Target: putative flavin reductase domain protein (FMN-binding) from Sulfurihydrogenibium.

Target sequence: MEFEKIFKSLPEGNYTHALIPRPTAVVCVKNNPFTVAHHTPVNKDPFIYAISVDKTNYSYSLLLESQDFSINFLPFEFVKHIHTIGKTHGNEVDKWEITNLKHQKGTMIESYIITDSLVIYECKKVNHVEFQDHCLFFGKVVMKHYKKGFIKPNKVRFTLFHGKNFYSTNKHPKKLFFDNL

Starting binder sequence: MKVSQKGNAVVIEVGVEPLDKKKLKKALKYAKDNNIPLVMVLVDLPDKQYAFIFPQDEEGLLEKIEGIINAAATGSSEALIEFYLDNLAGDDDF

A model of the two together, with the target as the first chain:
């Protein structure tokens, strides 16, 4: 009974109900942006980054065909653009037109990049691994762009995803450390 | 409570303050009357800022936003997160 006083337990199920915040990415494949919360670096040298994409997403077929993609990390003031991109399909609407995000062709890839980003990774696709409902795409990062003036992580407002329609960003956190270290 | 329009969204900004139900109803009516597709609730707590984004035609939108604002009024991120888990959480398509 002591455990149940400390922990709220939920049945095993949809991972998207977890409130562990993730940096929100906007991936571009060809001329199509889409929102991805499930992504990670997976190798240091060469630098390889992975994105997990729902196989029902319009972008999945584009990723199978494309040789490249970009990963774009937007600041919190673009949270509604990030959300709109994730809730719409590029075969139904022009996502650039409805969001007015600044974009251009990549410098090392054919896919677009989002110039409103804080951080951009340009990736050459190297492999993919399929699961039941998602496909994990791997990209070798061939170019990284950091917005000038990007100087302090505690002052930069990345967009963090908690699930569905719930986002956050940090403010000026106090220094909190365990004294026994 | 501050209400404004930012592009495709009506934006409702709240901190640690009581719900203003009349102003909220007015904001939601404005979004509907002007065909503004999104309603965004920005919650400004001492250490963290949160955003909740809804389509303006979300079922039970008024009650959902009332719950968010009431939870925010406690000043507690724990209360806000607990309200989300119990009432708003669902599948994610990202």

All structures here are models, and every effect on binding is computed from them rather than measured.

## Design 1

P46R with G90N is predicted to destabilize the complex severely. Both sit in binder loops, where Pro46 grazes target Lys171 and Gly90 brushes target Thr16 and Lys164. The variant cannot be placed reliably on the target, so contacts offer no explanation. Proline and glycine have unusual backbone preferences, which one or both loops may need.

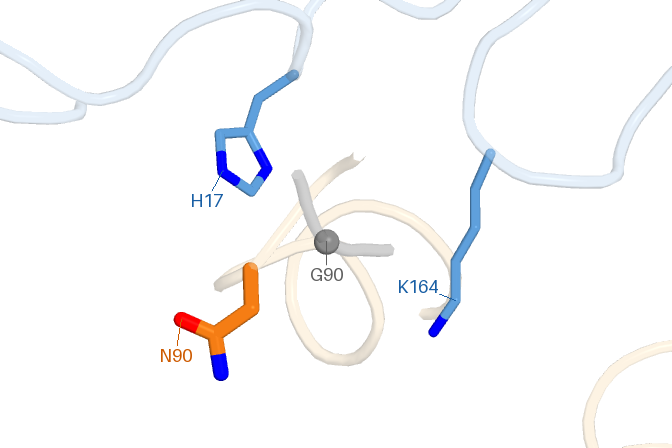
G90N beside target His17 and Lys164, with the old side chain in gray, the new one in orange and target residues in blue. In every panel, a dashed line is a polar contact in that particular model; the text follows the consensus of the predictions, so the two can differ.

## Design 2

L42W, K48N, Y50D and D91H together underperform the starting binder in silico. The new Trp42 in strand 3 reaches target Phe76, but in strand 4 Asn48 only skims target Ser168, and Asp50 loses that serine while staying against target Phe166. Loop residue His91 lacks the aspartate's hydrogen bond to target Asn14. These losses may outweigh the added aromatic contact.

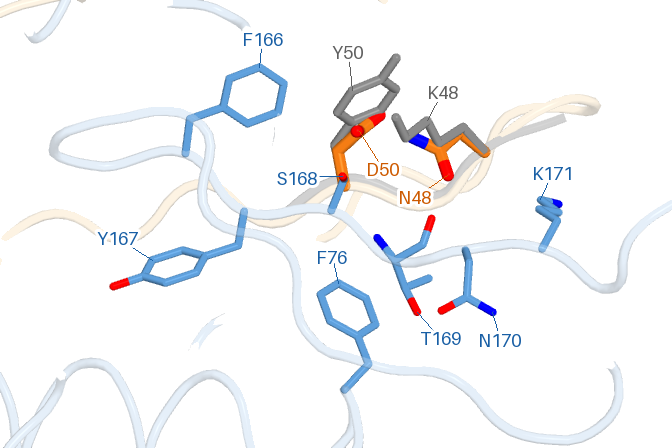
Y50D and K48N, with target Phe76 and the stretch from Phe166 to Lys171.

## Design 3

With D47Q and D91T, predicted affinity falls sharply. Binder Asp47 lies in a loop at the fringe of target Asn170 and Lys171, while binder Asp91 hydrogen-bonds to target Asn14. No dependable binding geometry emerges after the substitutions. Losing negative charge opposite a lysine-rich surface is a possible cause.

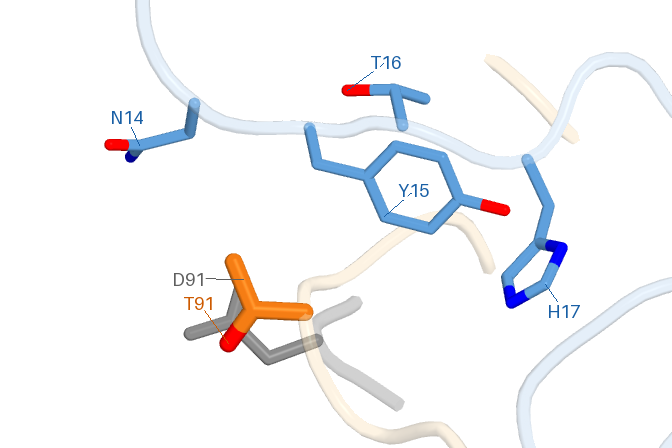
D91T near target Asn14, Tyr15, Thr16 and His17.

## Design 4

The pair M40A and Q49R is disfavored by the calculation. Ala40 in binder strand 3 gives up the methionine's contact with target Lys80. Binder Arg49 keeps its backbone pairing with target Thr169, but the glutamine's hydrogen bond to target Arg157 gives way to a positive charge near that arginine and Lys171. Repulsion and lost packing could both contribute.

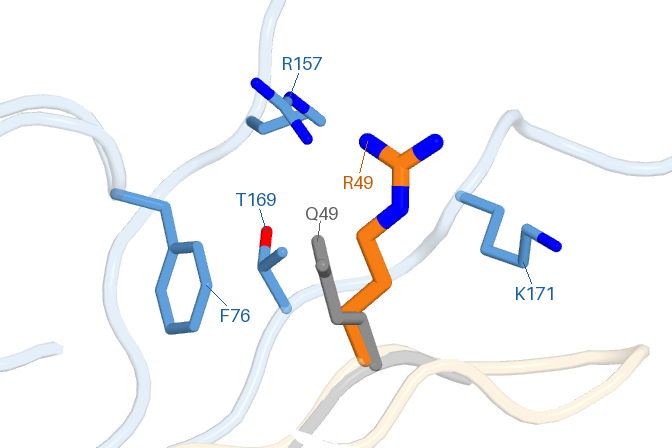
Q49R among target Phe76, Arg157, Thr169 and Lys171.

## Design 5

Q49M and I53M, both in strand 4, leave predicted affinity essentially unchanged. Binder Met49 trades the hydrogen bond to target Arg157 for contact with target Phe76 and Lys171. Binder Met53 covers target Val79, His83 and Tyr167 as isoleucine does, and also reaches Lys80. Backbone pairing survives at both positions, which may explain the tolerance. The starting binder remains the best design so far.

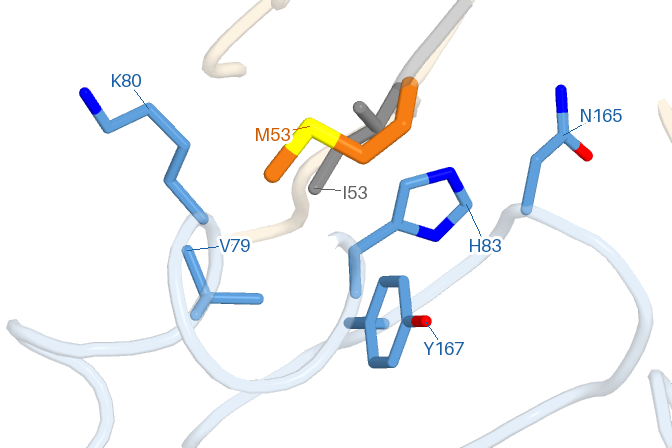
I53M with target Val79, Lys80, His83, Asn165 and Tyr167.

## Design 6

K6D with Q49N is predicted to stabilize the complex. In binder strand 1, Asp6 retains the backbone hydrogen bond to target Lys80 and adds a salt bridge, replacing a like charge with an opposite one. The shorter Asn49 preserves the glutamine's bonds to target Arg157 and Thr169. The charge reversal is the likelier explanation, although neither substitution is tested alone. Both are carried forward.

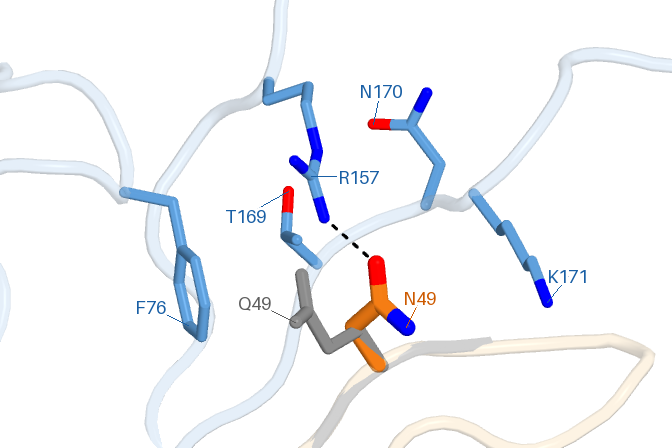
Q49N alongside target Phe76, Arg157 and Thr169 to Lys171.

## Design 7

Adding N8D, V16A, Y84W and L85W gives a binder that outperforms design 6 in silico. Its loop residue Asp8 turns a hydrogen bond with target Lys80 into a salt bridge, while position 16 makes no lasting target contact as either valine or alanine.

In helix 3, binder Tyr84 rests on target Phe166 and hydrogen-bonds to the Gly163 backbone. The broader Trp84 spreads across target His17, His162, Gly163 and Phe166 and bonds to the Lys164 backbone instead. Binder Trp85 exchanges the leucine's contact with target Ala18 for packing and a backbone hydrogen bond with His17. Binder Phe94 also gains a backbone bond to target His38. Wider coverage and charge pairing plausibly share the credit, and all four substitutions enter the best design so far.

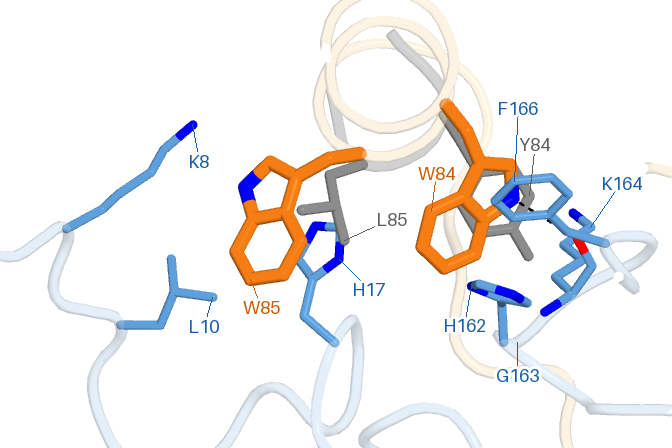
Y84W and L85W, with target residues including His17, His162, Gly163, Lys164 and Phe166.

## Design 8

N49Q, Y50L, W85N and D92F lower predicted affinity relative to design 7. Binder Gln49 and Leu50 keep their predecessors' partners, and Gln49 adds target Phe76. However, Asn85 lets go of target His17, and Phe92 in the binder's tail cannot form the aspartate's salt bridge to target Lys87. Binder Asp86 also loses its salt bridge to target Lys8, so the cost seems to lie in helix 3 and the tail.

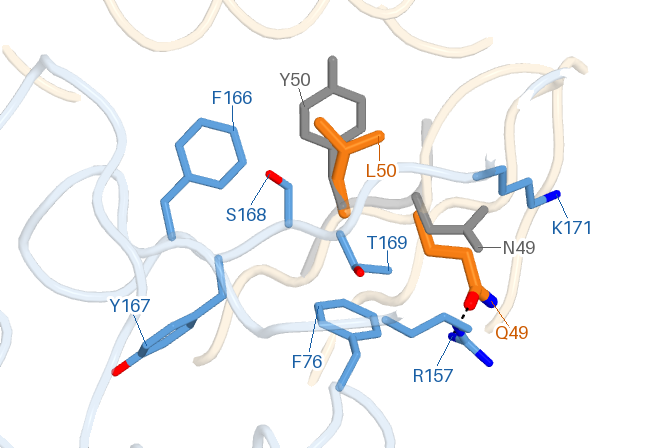
N49Q and Y50L facing target Phe76, Arg157, Phe166 to Thr169, and Lys171.

## Design 9

The combination of K48Y and F52L is strongly disfavored by the calculation. Binder Tyr48 lies against target Thr169 and Asn170, without the lysine's hydrogen bond to Ser168. Binder Leu52 still meets target Phe166, but with no aromatic ring. Salt bridges from binder Asp8 and Asp44 to target Lys80 and Lys171, respectively, also disappear, suggesting a disturbance that extends beyond strand 4.

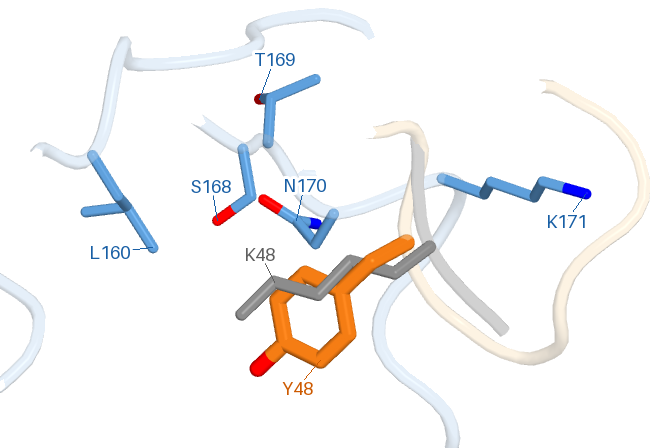
K48Y next to target Leu160 and Ser168 to Lys171.

## Design 10

A binder carrying K48T and W84Y underperforms in silico. Its Thr48 bonds to the backbone of target Thr169 in place of Ser168. The restored Tyr84 hydrogen-bonds to target Gly163 and Asn165 but no longer covers His17 or His162, and binder Trp85 loses its backbone bond to that His17. The new polar contacts apparently fail to make up for what is lost.

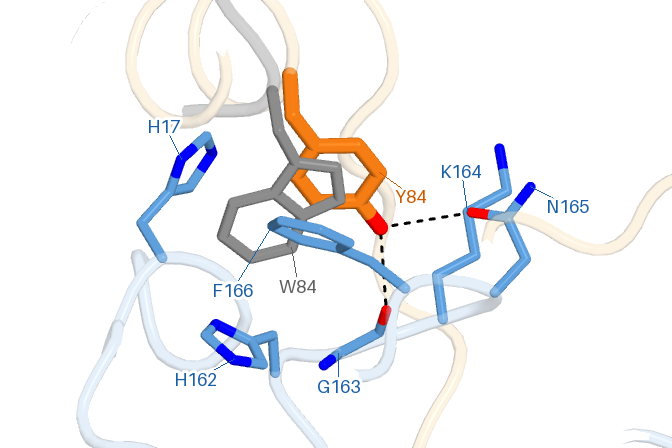
W84Y with target His17 and the segment from His162 to Phe166.

## Design 11

After D44E, F52H, W85D and A89P, predicted affinity drops steeply. Binder Glu44 maintains the salt bridge to target Lys171, and His52 stays on target Phe166. Asp85 forfeits the tryptophan's hold on target His17, and Pro89 loses the alanine's faint contact in the same area. The whole binder shifts, perhaps because the end of helix 3 is less well anchored or proline restricts the following loop.

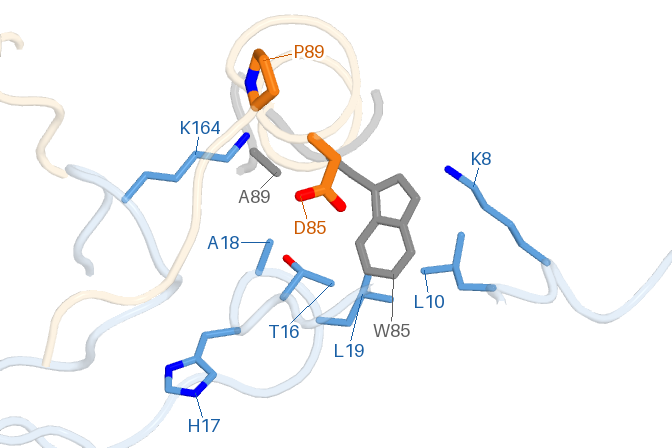
W85D and A89P near target Lys8, Leu10, Thr16 to Leu19, and Lys164.

## Design 12

W84N and F94W are predicted to destabilize the complex. Of the surface covered by binder Trp84, the small Asn84 retains only target Phe166. At the binder's C-terminus, Trp94 touches the same target residues as phenylalanine (Thr35, Val36, Gly86, Lys87 and Phe161) but loses the backbone bonds to Ala37 and His38. The bulkier ring may displace the backbone, though its effect cannot be separated from that of W84N.

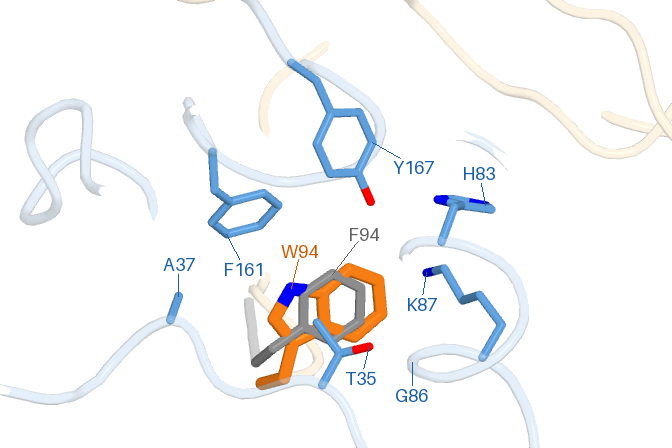
F94W amid target Thr35, Ala37, His83, Gly86, Lys87, Phe161 and Tyr167.

## Design 13

K48E, A51H, W84Y and D91A underperform in silico by a wide margin. Binder Glu48 touches target Thr169 and drops the bond to Ser168, while binder Tyr84 again leaves target His17 and His162 uncovered. His51 keeps the alanine's contacts with target Phe76, Val79 and Tyr167, and position 91 remains peripheral. These contacts do not fully explain so large a decline; crowding at binder position 51 is one possibility.

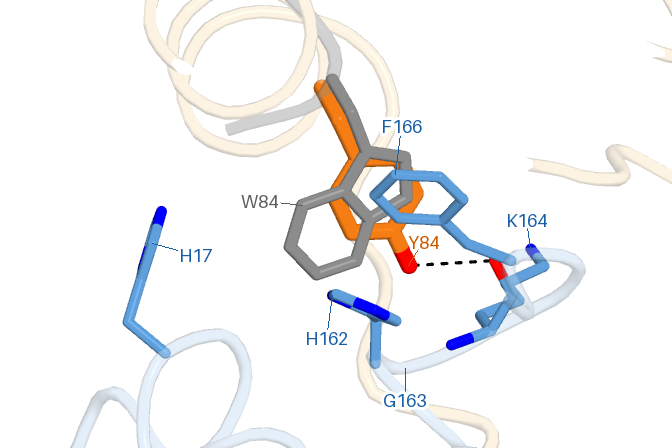
W84Y opposite target His17, His162, Gly163, Lys164 and Phe166.

## Design 14

With L38M, D44K, K48R and F54H, predicted affinity falls. Binder Met38 leans on target Lys80 as leucine does, and His54 converts packing against target Asn165 into a hydrogen bond. Lys44 in strand 3 abolishes the salt bridge to target Lys171, and Arg48, though still positive, contacts target Thr169 instead of bonding to Ser168. Binder Asn49 also releases target Arg157. Disruption of this polar cluster is a reasonable explanation.

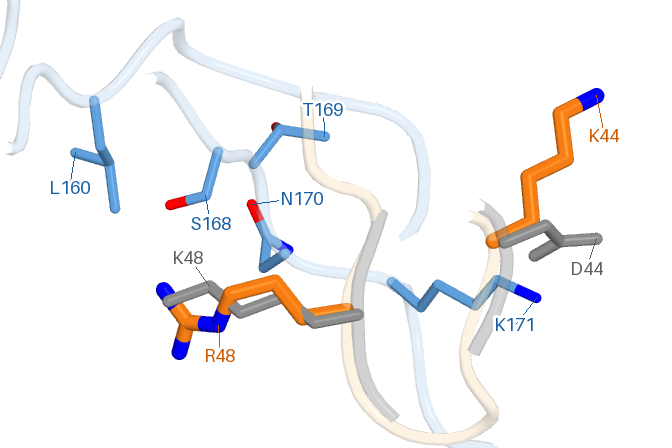
K48R and D44K by target Leu160 and Ser168 to Lys171.

## Design 15

Y50H plus W85L is disfavored by the calculation. Binder His50 keeps contact with target Phe166 and Ser168 using a smaller, more polar ring. Binder Leu85 turns toward target Lys8 and Leu10, giving up both packing and the backbone bond at His17. The clearer loss is at position 85, but either substitution may contribute.

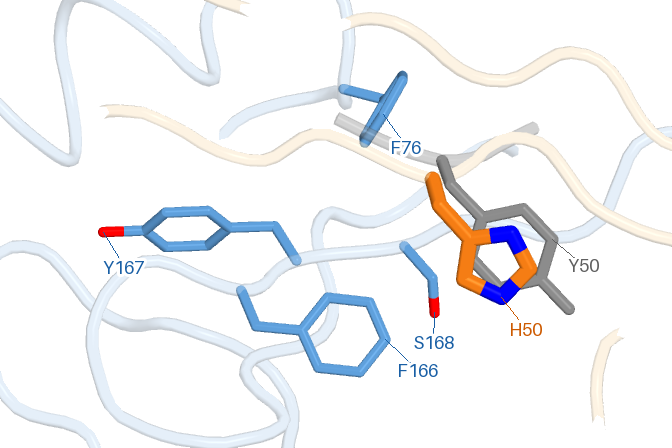
Y50H beside target Phe76, Phe166, Tyr167 and Ser168.

## Design 16

Together, L38I, D44E, F52I and I81F are predicted to destabilize the complex. Binder Ile38 has only a glancing contact with target Lys80, while Glu44 preserves the salt bridge to target Lys171. Binder Ile52 and Phe81 both still meet target Phe166. Hydrogen bonds to target Ser168 and Arg157 vanish, so moving the aromatic ring from strand to helix may alter how strand 4 sits.

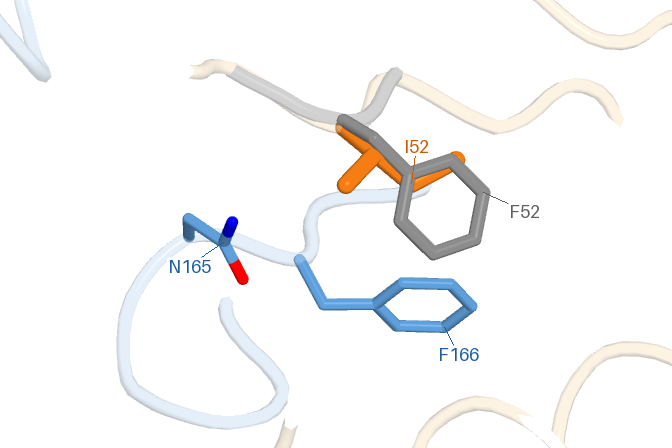
F52I with target Asn165 and Phe166.

## Final design

Design 7 is the best overall and far outperforms the starting binder in silico. It carries K6D, N8D, V16A, Q49N, Y84W and L85W, and its interface is modelled with confidence.

Final binder sequence: MKVSQDGDAVVIEVGAEPLDKKKLKKALKYAKDNNIPLVMVLVDLPDKNYAFIFPQDEEGLLEKIEGIINAAATGSSEALIEFWWDNLAGDDDF

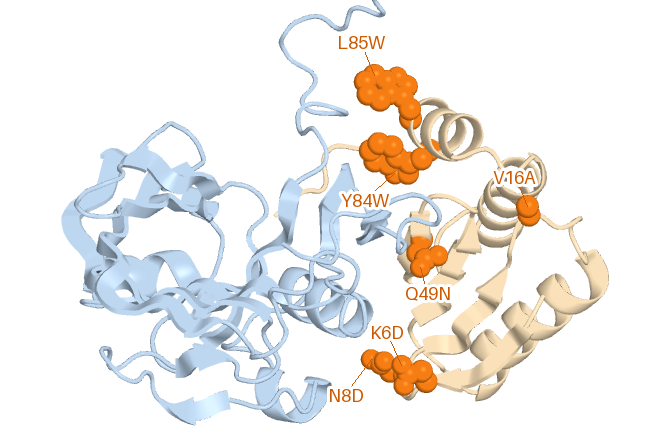
The final complex, with the target in pale blue, the binder in pale orange and side chains that differ from the start as orange spheres.

## What the predictions favor

Because substitutions are always tested in groups, preferences at single positions are inferences. The modelled interface rests on binder strand 4, whose positions 49, 51 and 53 pair backbone to backbone with target Thr169, Tyr167 and Asn165. The predictions favor a neutral residue at 49, such as asparagine bonding to target Arg157, a small one at 51 and a hydrophobic one at 53. Binder Tyr50, Phe52 and Ile81 gather around target Phe166.

Helix 3 fares best with tryptophans at 84 and 85, covering target His17 and the turn from His162 to Phe166. The binder's terminal Phe94 suits the site between target Thr35, Gly86 and Phe161. Around these contacts, the calculation favors acidic binder residues facing target lysines: Asp6 and Asp8 with Lys80, Asp44 with Lys171, Asp86 with Lys8, and Asp92 with Lys87. Binder Lys48 bonds to target Ser168, and every design replacing it underperforms.

The predictions argue against positive charge at binder positions 44 and 49, smaller side chains at 50, 52, 84 and 85, and a larger ring at 94. They also suggest caution in the binder loops at 46–47 and 90–91, where paired substitutions leave no reliable model of the complex.